Predicted binder design against the competence protein TfoX

The target is the competence protein TfoX from Alphaproteobacteria; the sequence used may be only one domain of it.

Target sequence: MSVRPETRDYILDQLSAAGDVSARRMFGEMGLYCDGKFVGVICNDELFFKQTEQGRAFLPRLGLRPPYPGAHPYLHVTGDVLEDAGRAAELLKITTAALPMPPPRRPSRRKRAIRSEGEPSA

The starting binder is a 90-residue minibinder.

Starting design: DARVEYLRNNPRERRRFLRYLSRLDIRREGDYYYYDDGKGNEYRVAPYVINAVFDSLNEPPDDDEEPPPFFRSFAVEIIKNPELLRRLLQ

Predicted starting complex, target first:
Amino acid sequence: MSVRPETRDYILDQLSAAGDVSARRMFGEMGLYCDGKFVGVICNDELFFKQTEQGRAFLPRLGLRPPYPGAHPYLHVTGDVLEDAGRAAELLKITTAALPMPPPRRPSRRKRAIRSEGEPSA
Amino acid sequence: DARVEYLRNNPRERRRFLRYLSRLDIRREGDYYYYDDGKGNEYRVAPYVINAVFDSLNEPPDDDEEPPPFFRSFAVEIIKNPELLRRLLQ
């Protein structure tokens, strides 16, 4: 994994005021989520948010960088911004609000209707 | 390919598949990503596969959903042939 656990935990702590913030392993990197939306990635101990017009307007001095080779550019949230938890969380709130809502999920119906499986081992 | 056609025509199932794909255990070494199929084979994962999944998902994986049977084998085929994913997302 390209992200140390202490870096992940620090990032989540600094961003916690933005909402329900979590990280999940995605393709060996960390996907960052806020209020159920995919908002960015953590790669090689660096934090990146999906770019939005509103987020760029809030902190125009932050540059765009691909988080890994061949990636689209993301907003690179530098360490000095992340150390200011209030500002970092505000940028994340702005980013989260600007991103589209995910479609609603439905429970899977296949396992209930298709077959009765025998008990696994007992 | 019937699996491509099915997922293209079923956006909810397509999102379920993309969430499943994002949960694959991919190892990074330097600038490259690798997938181990658990059968002694290791495949280099094209950056396009990683990009397409990150660009297409806007919600966390749901670990409690049981995937349809073909998801696992189709994920491996996509890693071997990224054009399948490109077609599915068009």

Every structure and every outcome described here was computed by a structure prediction model, and no binding was measured in an assay.

The first trial made two mutations to neighboring parts of the binder, I26P and R28L. I26 sat in a loop and packed against the target's F27, while R28, on the first strand, formed a salt bridge with the target's E29. Together the mutations were predicted to be advantageous, and both were carried forward. P26 kept the contact with F27 and added one with G28, and L28 now rested on the target's P69. Binder residues L24, V45 and V49 also gained contact with F27, though V53 largely lost its own. Trading a charge for a nonpolar side chain probably suited P69, but this trial cannot separate the two mutations.

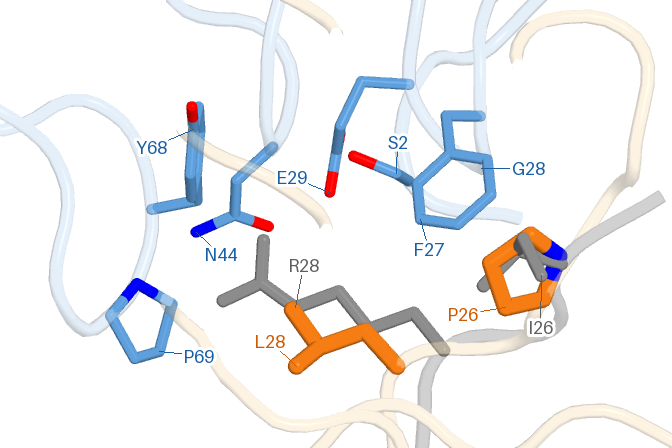
Close-up of I26P and R28L, with the old side chains in gray, the new ones in orange and target residues, including F27, G28, E29 and P69, in blue. The close-ups each come from a single predicted structure, whose polar contacts are dashed; some don't hold up in repeat predictions, and the text doesn't count them.

The second trial combined V49W and P60Q. V49, on the third helix, packed against the target's F27. P60, in the loop after that helix, lay against the target's Y33, and its backbone hydrogen-bonded to R105. Predicted binding was far weaker, so neither mutation was kept. The variant gave no reliable placement at the interface, leaving no new contacts to read. Tryptophan is much larger than valine and may not have fitted beside F27, but P60Q could also have contributed.

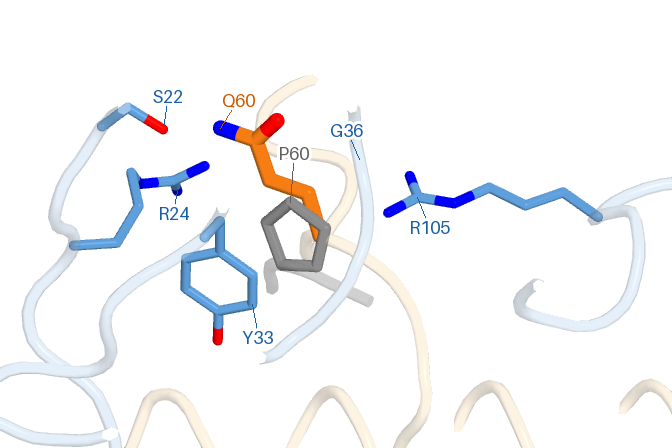
Close-up of P60Q, with the variant laid onto the earlier design's pose, near target residues R24, Y33, G36 and R105.

Next came a single mutation, V53I, on the third helix. In the best design so far, V53 made only marginal contact with the target's M26 and F27. The change was predicted to be helpful, and I53 was carried forward. The isoleucine packed properly against F27, plausibly because its extra carbon gave it more nonpolar surface to offer the ring. Elsewhere, the binder's D25 gained a hydrogen bond to the backbone of the target's G28, while L21 lost its contact with F27.

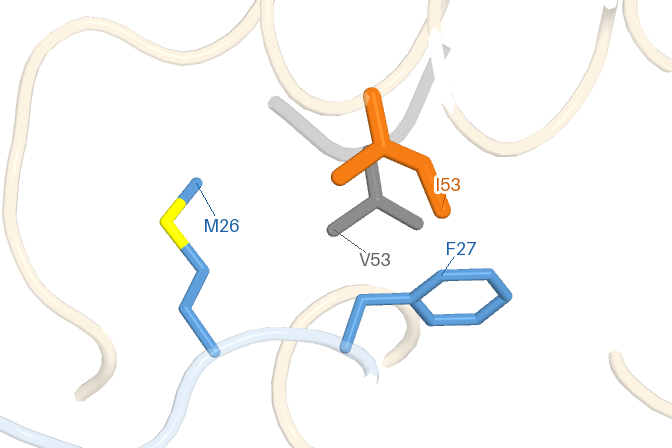
Close-up of V53I beside target residues M26 and F27.

The fourth trial paired F54Y with E77Q. F54, about one helical turn after the binder's I50 on the third helix, packed against the target's M26, E29, F38, V41 and Y68. E77, on the fourth helix, had no steady contact with the target. The pair was predicted to be advantageous, and both mutations joined the best design so far. Y54 still packed against M26, F38, V41 and Y68, and its side chain added a hydrogen bond to the backbone of M26. Tyrosine keeps the aromatic ring and brings a polar hydroxyl, a likely reason for the gain, although E77Q was not tested separately.

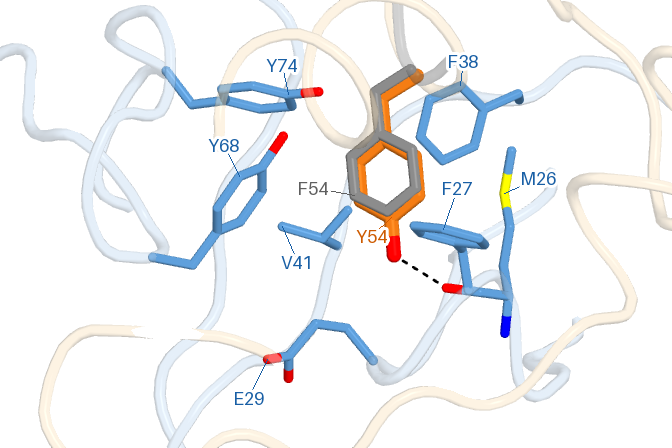
Close-up of F54Y among target residues M26, E29, F38, V41 and Y68.

Another trial returned position 28 to its original residue with L28R, leaving P26 in place. L28 was resting on the target's P69. Predicted binding was weaker, and L28 stayed. The arginine recovered its salt bridge with E29 and also hydrogen-bonded to the backbone of P67, yet these polar contacts did not make up the difference. Nonpolar contact with P69 may simply be worth more here. The binder's V49 also lost its contact with F27.

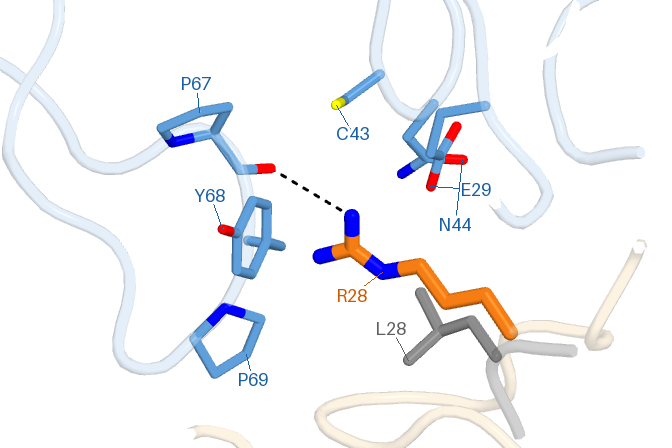
Close-up of L28R near target residues E29, P67 and P69.

The sixth trial made Y6F and L24D together. Y6, on the first helix, had no steady contact with the target, whereas L24, in the loop before the first strand, packed against the target's F27. The combination was predicted to be severely damaging and was dropped. No dependable pose remained from which to read contacts. Placing a negative charge against the nonpolar ring of F27 is the likelier cause, though this trial alone could not exclude Y6F.

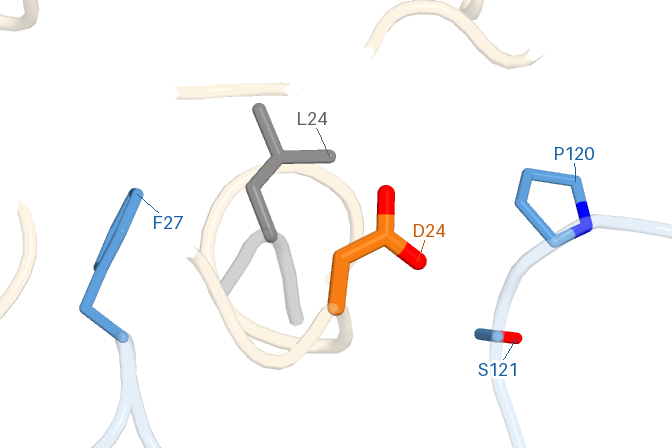
Close-up of L24D near target residues F27, P120 and S121.

The seventh trial changed position 54 again, with Y54L. Y54 packed against the target's M26, F38, V41 and Y68 and hydrogen-bonded to the backbone of M26. Losing the tyrosine was predicted to be very harmful, so it was retained. L54 still reached M26, F38 and Y68, but the hydrogen bond and the contact with V41 were gone. Leucine is nonpolar but has neither a ring nor a hydroxyl, which suggests that greasiness alone is not enough at this position.

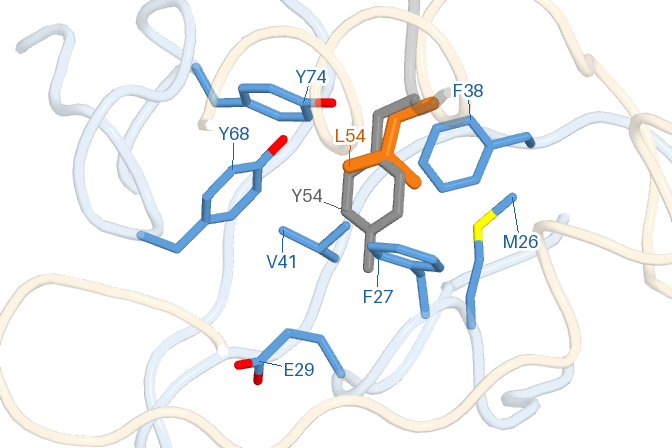
Close-up of Y54L among target residues M26, F38, V41 and Y68.

In the eighth trial, D25N was combined with E65L. D25, in the loop before the first strand, formed a salt bridge with the target's R25 and hydrogen-bonded to the backbone of G28. E65, in a later loop, had no steady contact with the target. Predicted binding was much weaker, and both changes were discarded. N25 made only marginal contact with R25 and G28, and L65 still touched nothing steadily. Asparagine is close to aspartate in size but uncharged, so the lost salt bridge is a reasonable suspect, with E65L not ruled out.

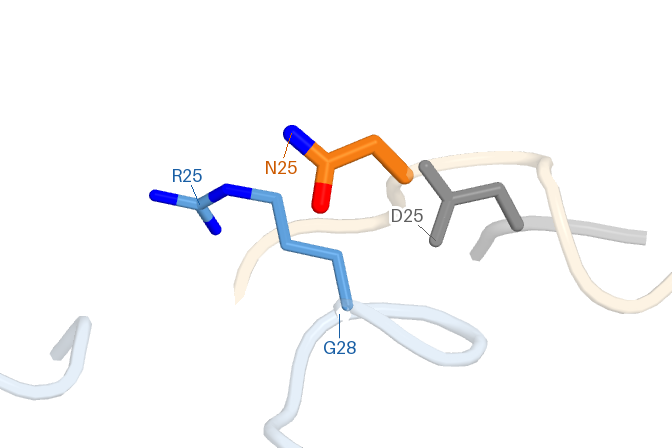
Close-up of D25N beside target residues R25 and G28.

The following trial paired D55L with E65S. D55, on the third helix, hydrogen-bonded to the target's H72, and E65 again had no steady target contact. The pair was predicted to be highly damaging, and the best design so far was unchanged. The interface was no longer placed with any certainty. Leucine cannot make the hydrogen bond that D55 made to H72, which may account for part of the loss, but the two mutations were not separated.

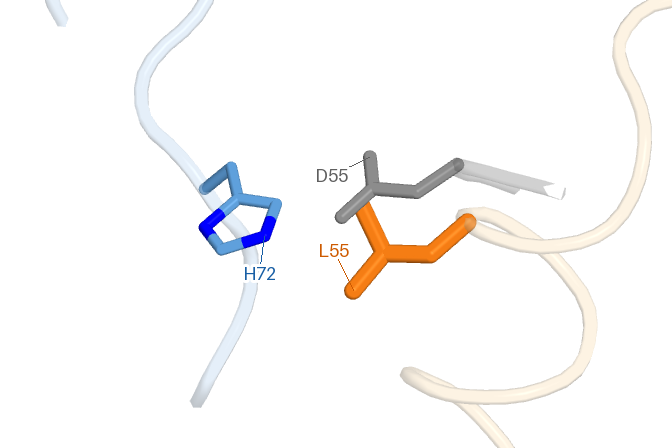
Close-up of D55L beside target residue H72.

The tenth trial tested position 25 alone with D25G. The aspartate was still making its salt bridge with the target's R25 and its hydrogen bond to the backbone of G28. The mutation was predicted to be severely harmful, and D25 was kept. G25 had only slight contact with G28 and none with R25. With no side chain, glycine can supply neither the charge nor the hydrogen bond, which probably explains the drop.

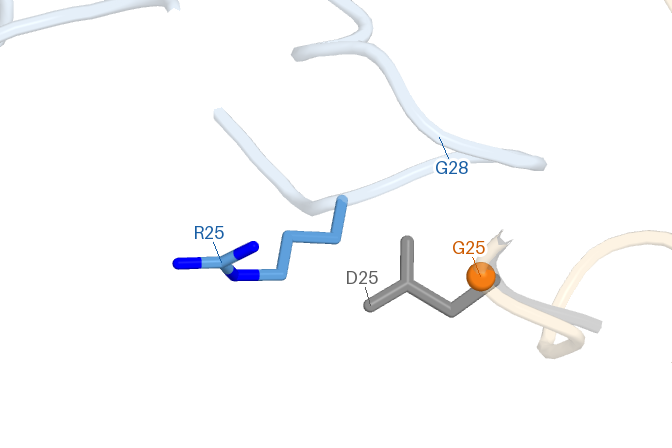
Close-up of D25G beside target residues R25 and G28.

Y6F was then tried by itself. Y6, on the first helix, had no steady contact with the target. The mutation was predicted to be tolerated, with binding about the same, and the best design so far kept its tyrosine. F6 made no steady contact either, in keeping with a position away from the interface. The result also strengthens the case that L24D did the damage in the earlier pair.

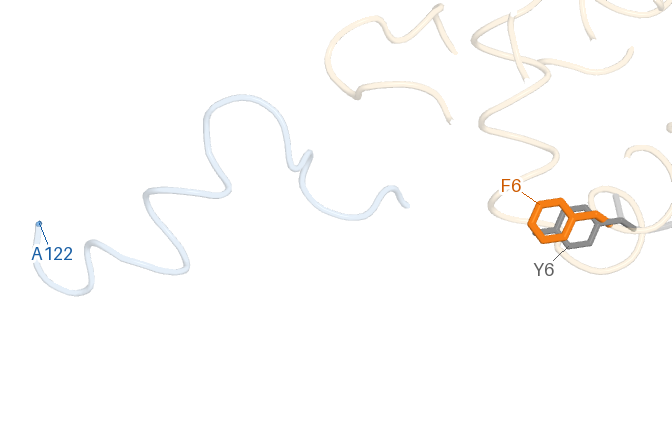
Close-up of Y6F, with target residue A122 drawn.

The twelfth trial was N58T, in the loop after the third helix. N58 paired with the target's F38 through a hydrogen bond between backbones and packed against P102. Predicted binding was weaker, and N58 remained. T58 kept both of those contacts, so they do not explain the loss.

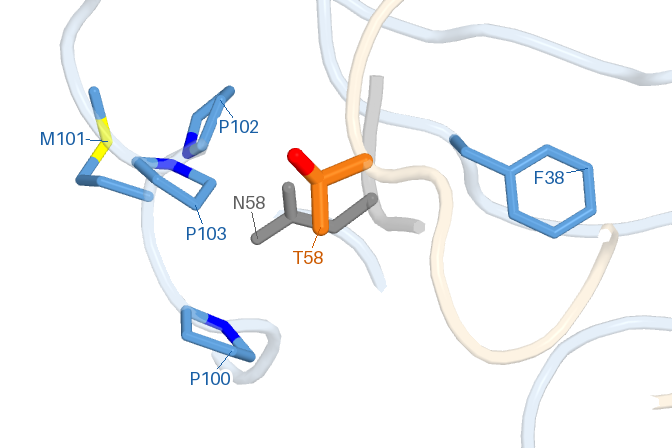
Close-up of N58T near target residues F38, P100 and P102.

Position 54 was tested again with Y54A. The tyrosine was packing against the target's M26, F38, V41 and Y68 and hydrogen-bonding to the backbone of M26. The result was predicted to be severely damaging, and Y54 stayed. The variant had no trustworthy pose. Alanine is probably too small to replace the tyrosine's broad contact, and it lacks the hydroxyl as well.

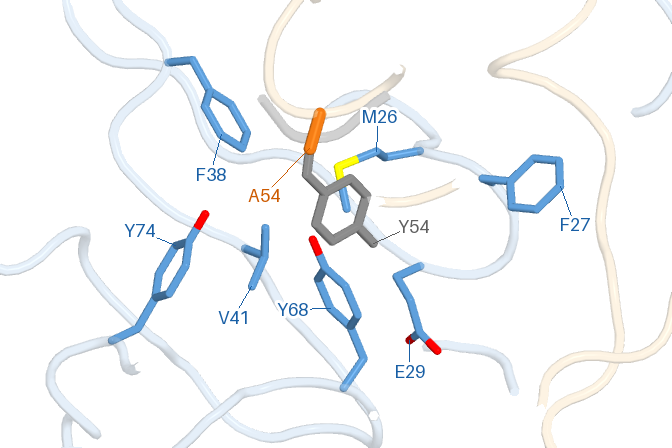
Close-up of Y54A among target residues M26, F38, V41 and Y68.

The next trial changed E66 to alanine, E66A. E66 sat in a loop and had no steady contact with the target. Even so, predicted binding was weaker, and the glutamate was retained. A66 also touched nothing steadily, while nearby N58 lost its backbone hydrogen bond with the target's F38. Whether that lost bond caused the drop or merely accompanied it cannot be told from the contacts.

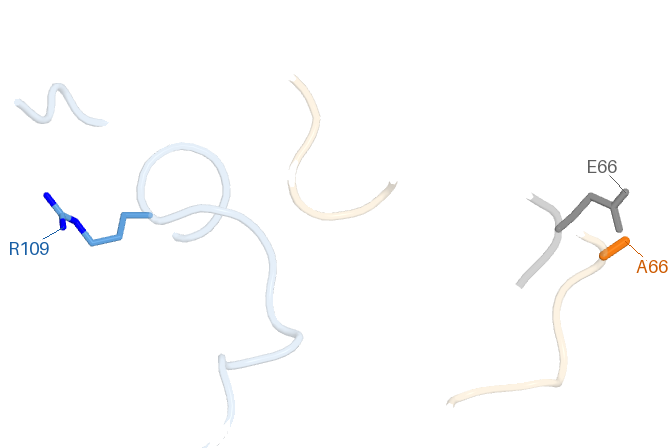
Close-up of E66A, with target residue R109 drawn.

The fifteenth trial joined E13K, on the second helix, with D64L, in the loop after the third. Neither E13 nor D64 had a steady contact with the target. The pair was predicted to be helpful, and both mutations were carried forward. K13 and L64 made no steady contacts themselves. Y54, however, gained side-chain hydrogen bonds to the backbones of F27 and E29, and its own backbone bonded to K50. P26 lost its contact with G28. The contacts do not show how two changes away from the interface produced this, or which one mattered.

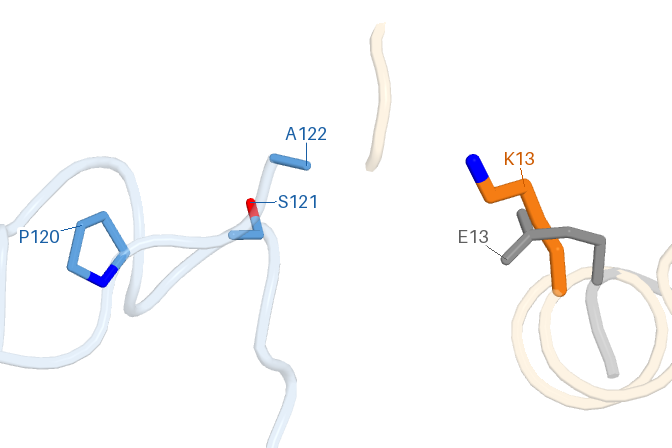
Close-up of E13K, with target residues P120, S121 and A122 drawn.

R19Q came next. R19, on the second helix, packed against the target's R105 despite carrying the same charge. The mutation was predicted to be very damaging, and R19 was kept. Q19 had no steady contact with the target, and the binder's R15 lost its packing and hydrogen bond at P103, while S22 lost its contact with M26. The packing of R19 against R105 may be worth more than the like charges cost.

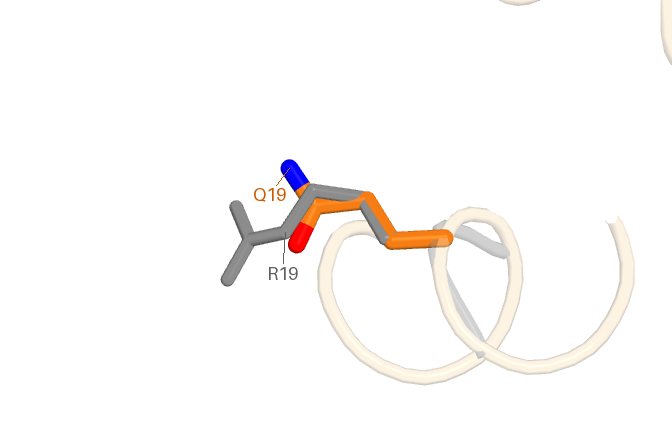
Close-up of R19Q, with the old binder laid onto the new pose and no target residue close enough to be drawn.

The seventeenth trial made N51L and Y54S together on the third helix. N51 hydrogen-bonded to the target's Y68 and to the backbone of G70, and packed against H72. Y54 held its packing against M26, F38, V41 and Y68 along with its hydrogen bonds to the backbones of M26, F27 and E29. Predicted binding was far weaker, and neither mutation was adopted. No reliable interface was left to examine. Serine keeps a hydroxyl but loses the ring, a likely source of harm, though N51L may have added to it.

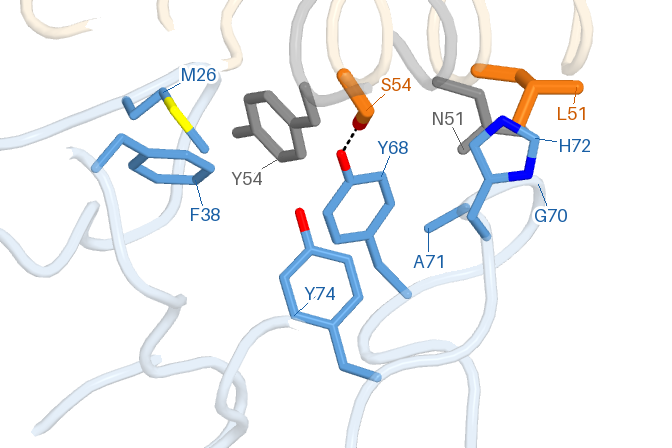
Close-up of N51L and Y54S near target residues M26, F38, Y68, G70 and H72.

The best design overall was the one reached with E13K and D64L. It also carries I26P, R28L, V53I, F54Y and E77Q, and its predicted binding is far stronger than that of the starting design.

Final design: DARVEYLRNNPRKRRRFLRYLSRLDPRLEGDYYYYDDGKGNEYRVAPYVINAIYDSLNEPPDDLEEPPPFFRSFAVQIIKNPELLRRLLQ

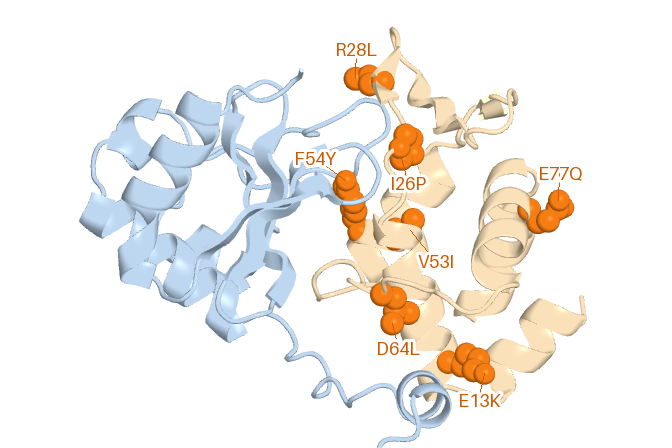
The whole final complex, with the target in pale blue, the binder in pale orange and the side chains that differ from the start as orange spheres.

The predictions favor a binder that surrounds the target's F27 with nonpolar side chains. In the final design L21, L24, P26, V45, V49, I50 and I53 all touch it. Isoleucine did better than valine at 53, and a negative charge at 24 is best avoided. Tryptophan at 49 is doubtful, having been tried only alongside P60Q. At 28, leucine against P69 was favored over arginine, even though arginine could pair with E29.

Position 54 calls for tyrosine, which combines a ring for M26, F38, V41 and Y68 with a hydroxyl for hydrogen bonding. Leucine and alanine each fared badly there alone, and serine did so in a pair. Position 25 calls for aspartate, facing R25 and the backbone of G28: glycine fared badly alone, and asparagine in a pair. Keeping D55 near H72 and N51 near Y68 and G70 looks prudent, although both were tested only in combinations. R19 should stay against R105 despite the like charge. N58 and E66 are also better left alone, for reasons the contacts do not settle. Away from the interface, Y6F was harmless, while the gain from E13K with D64L remains unexplained.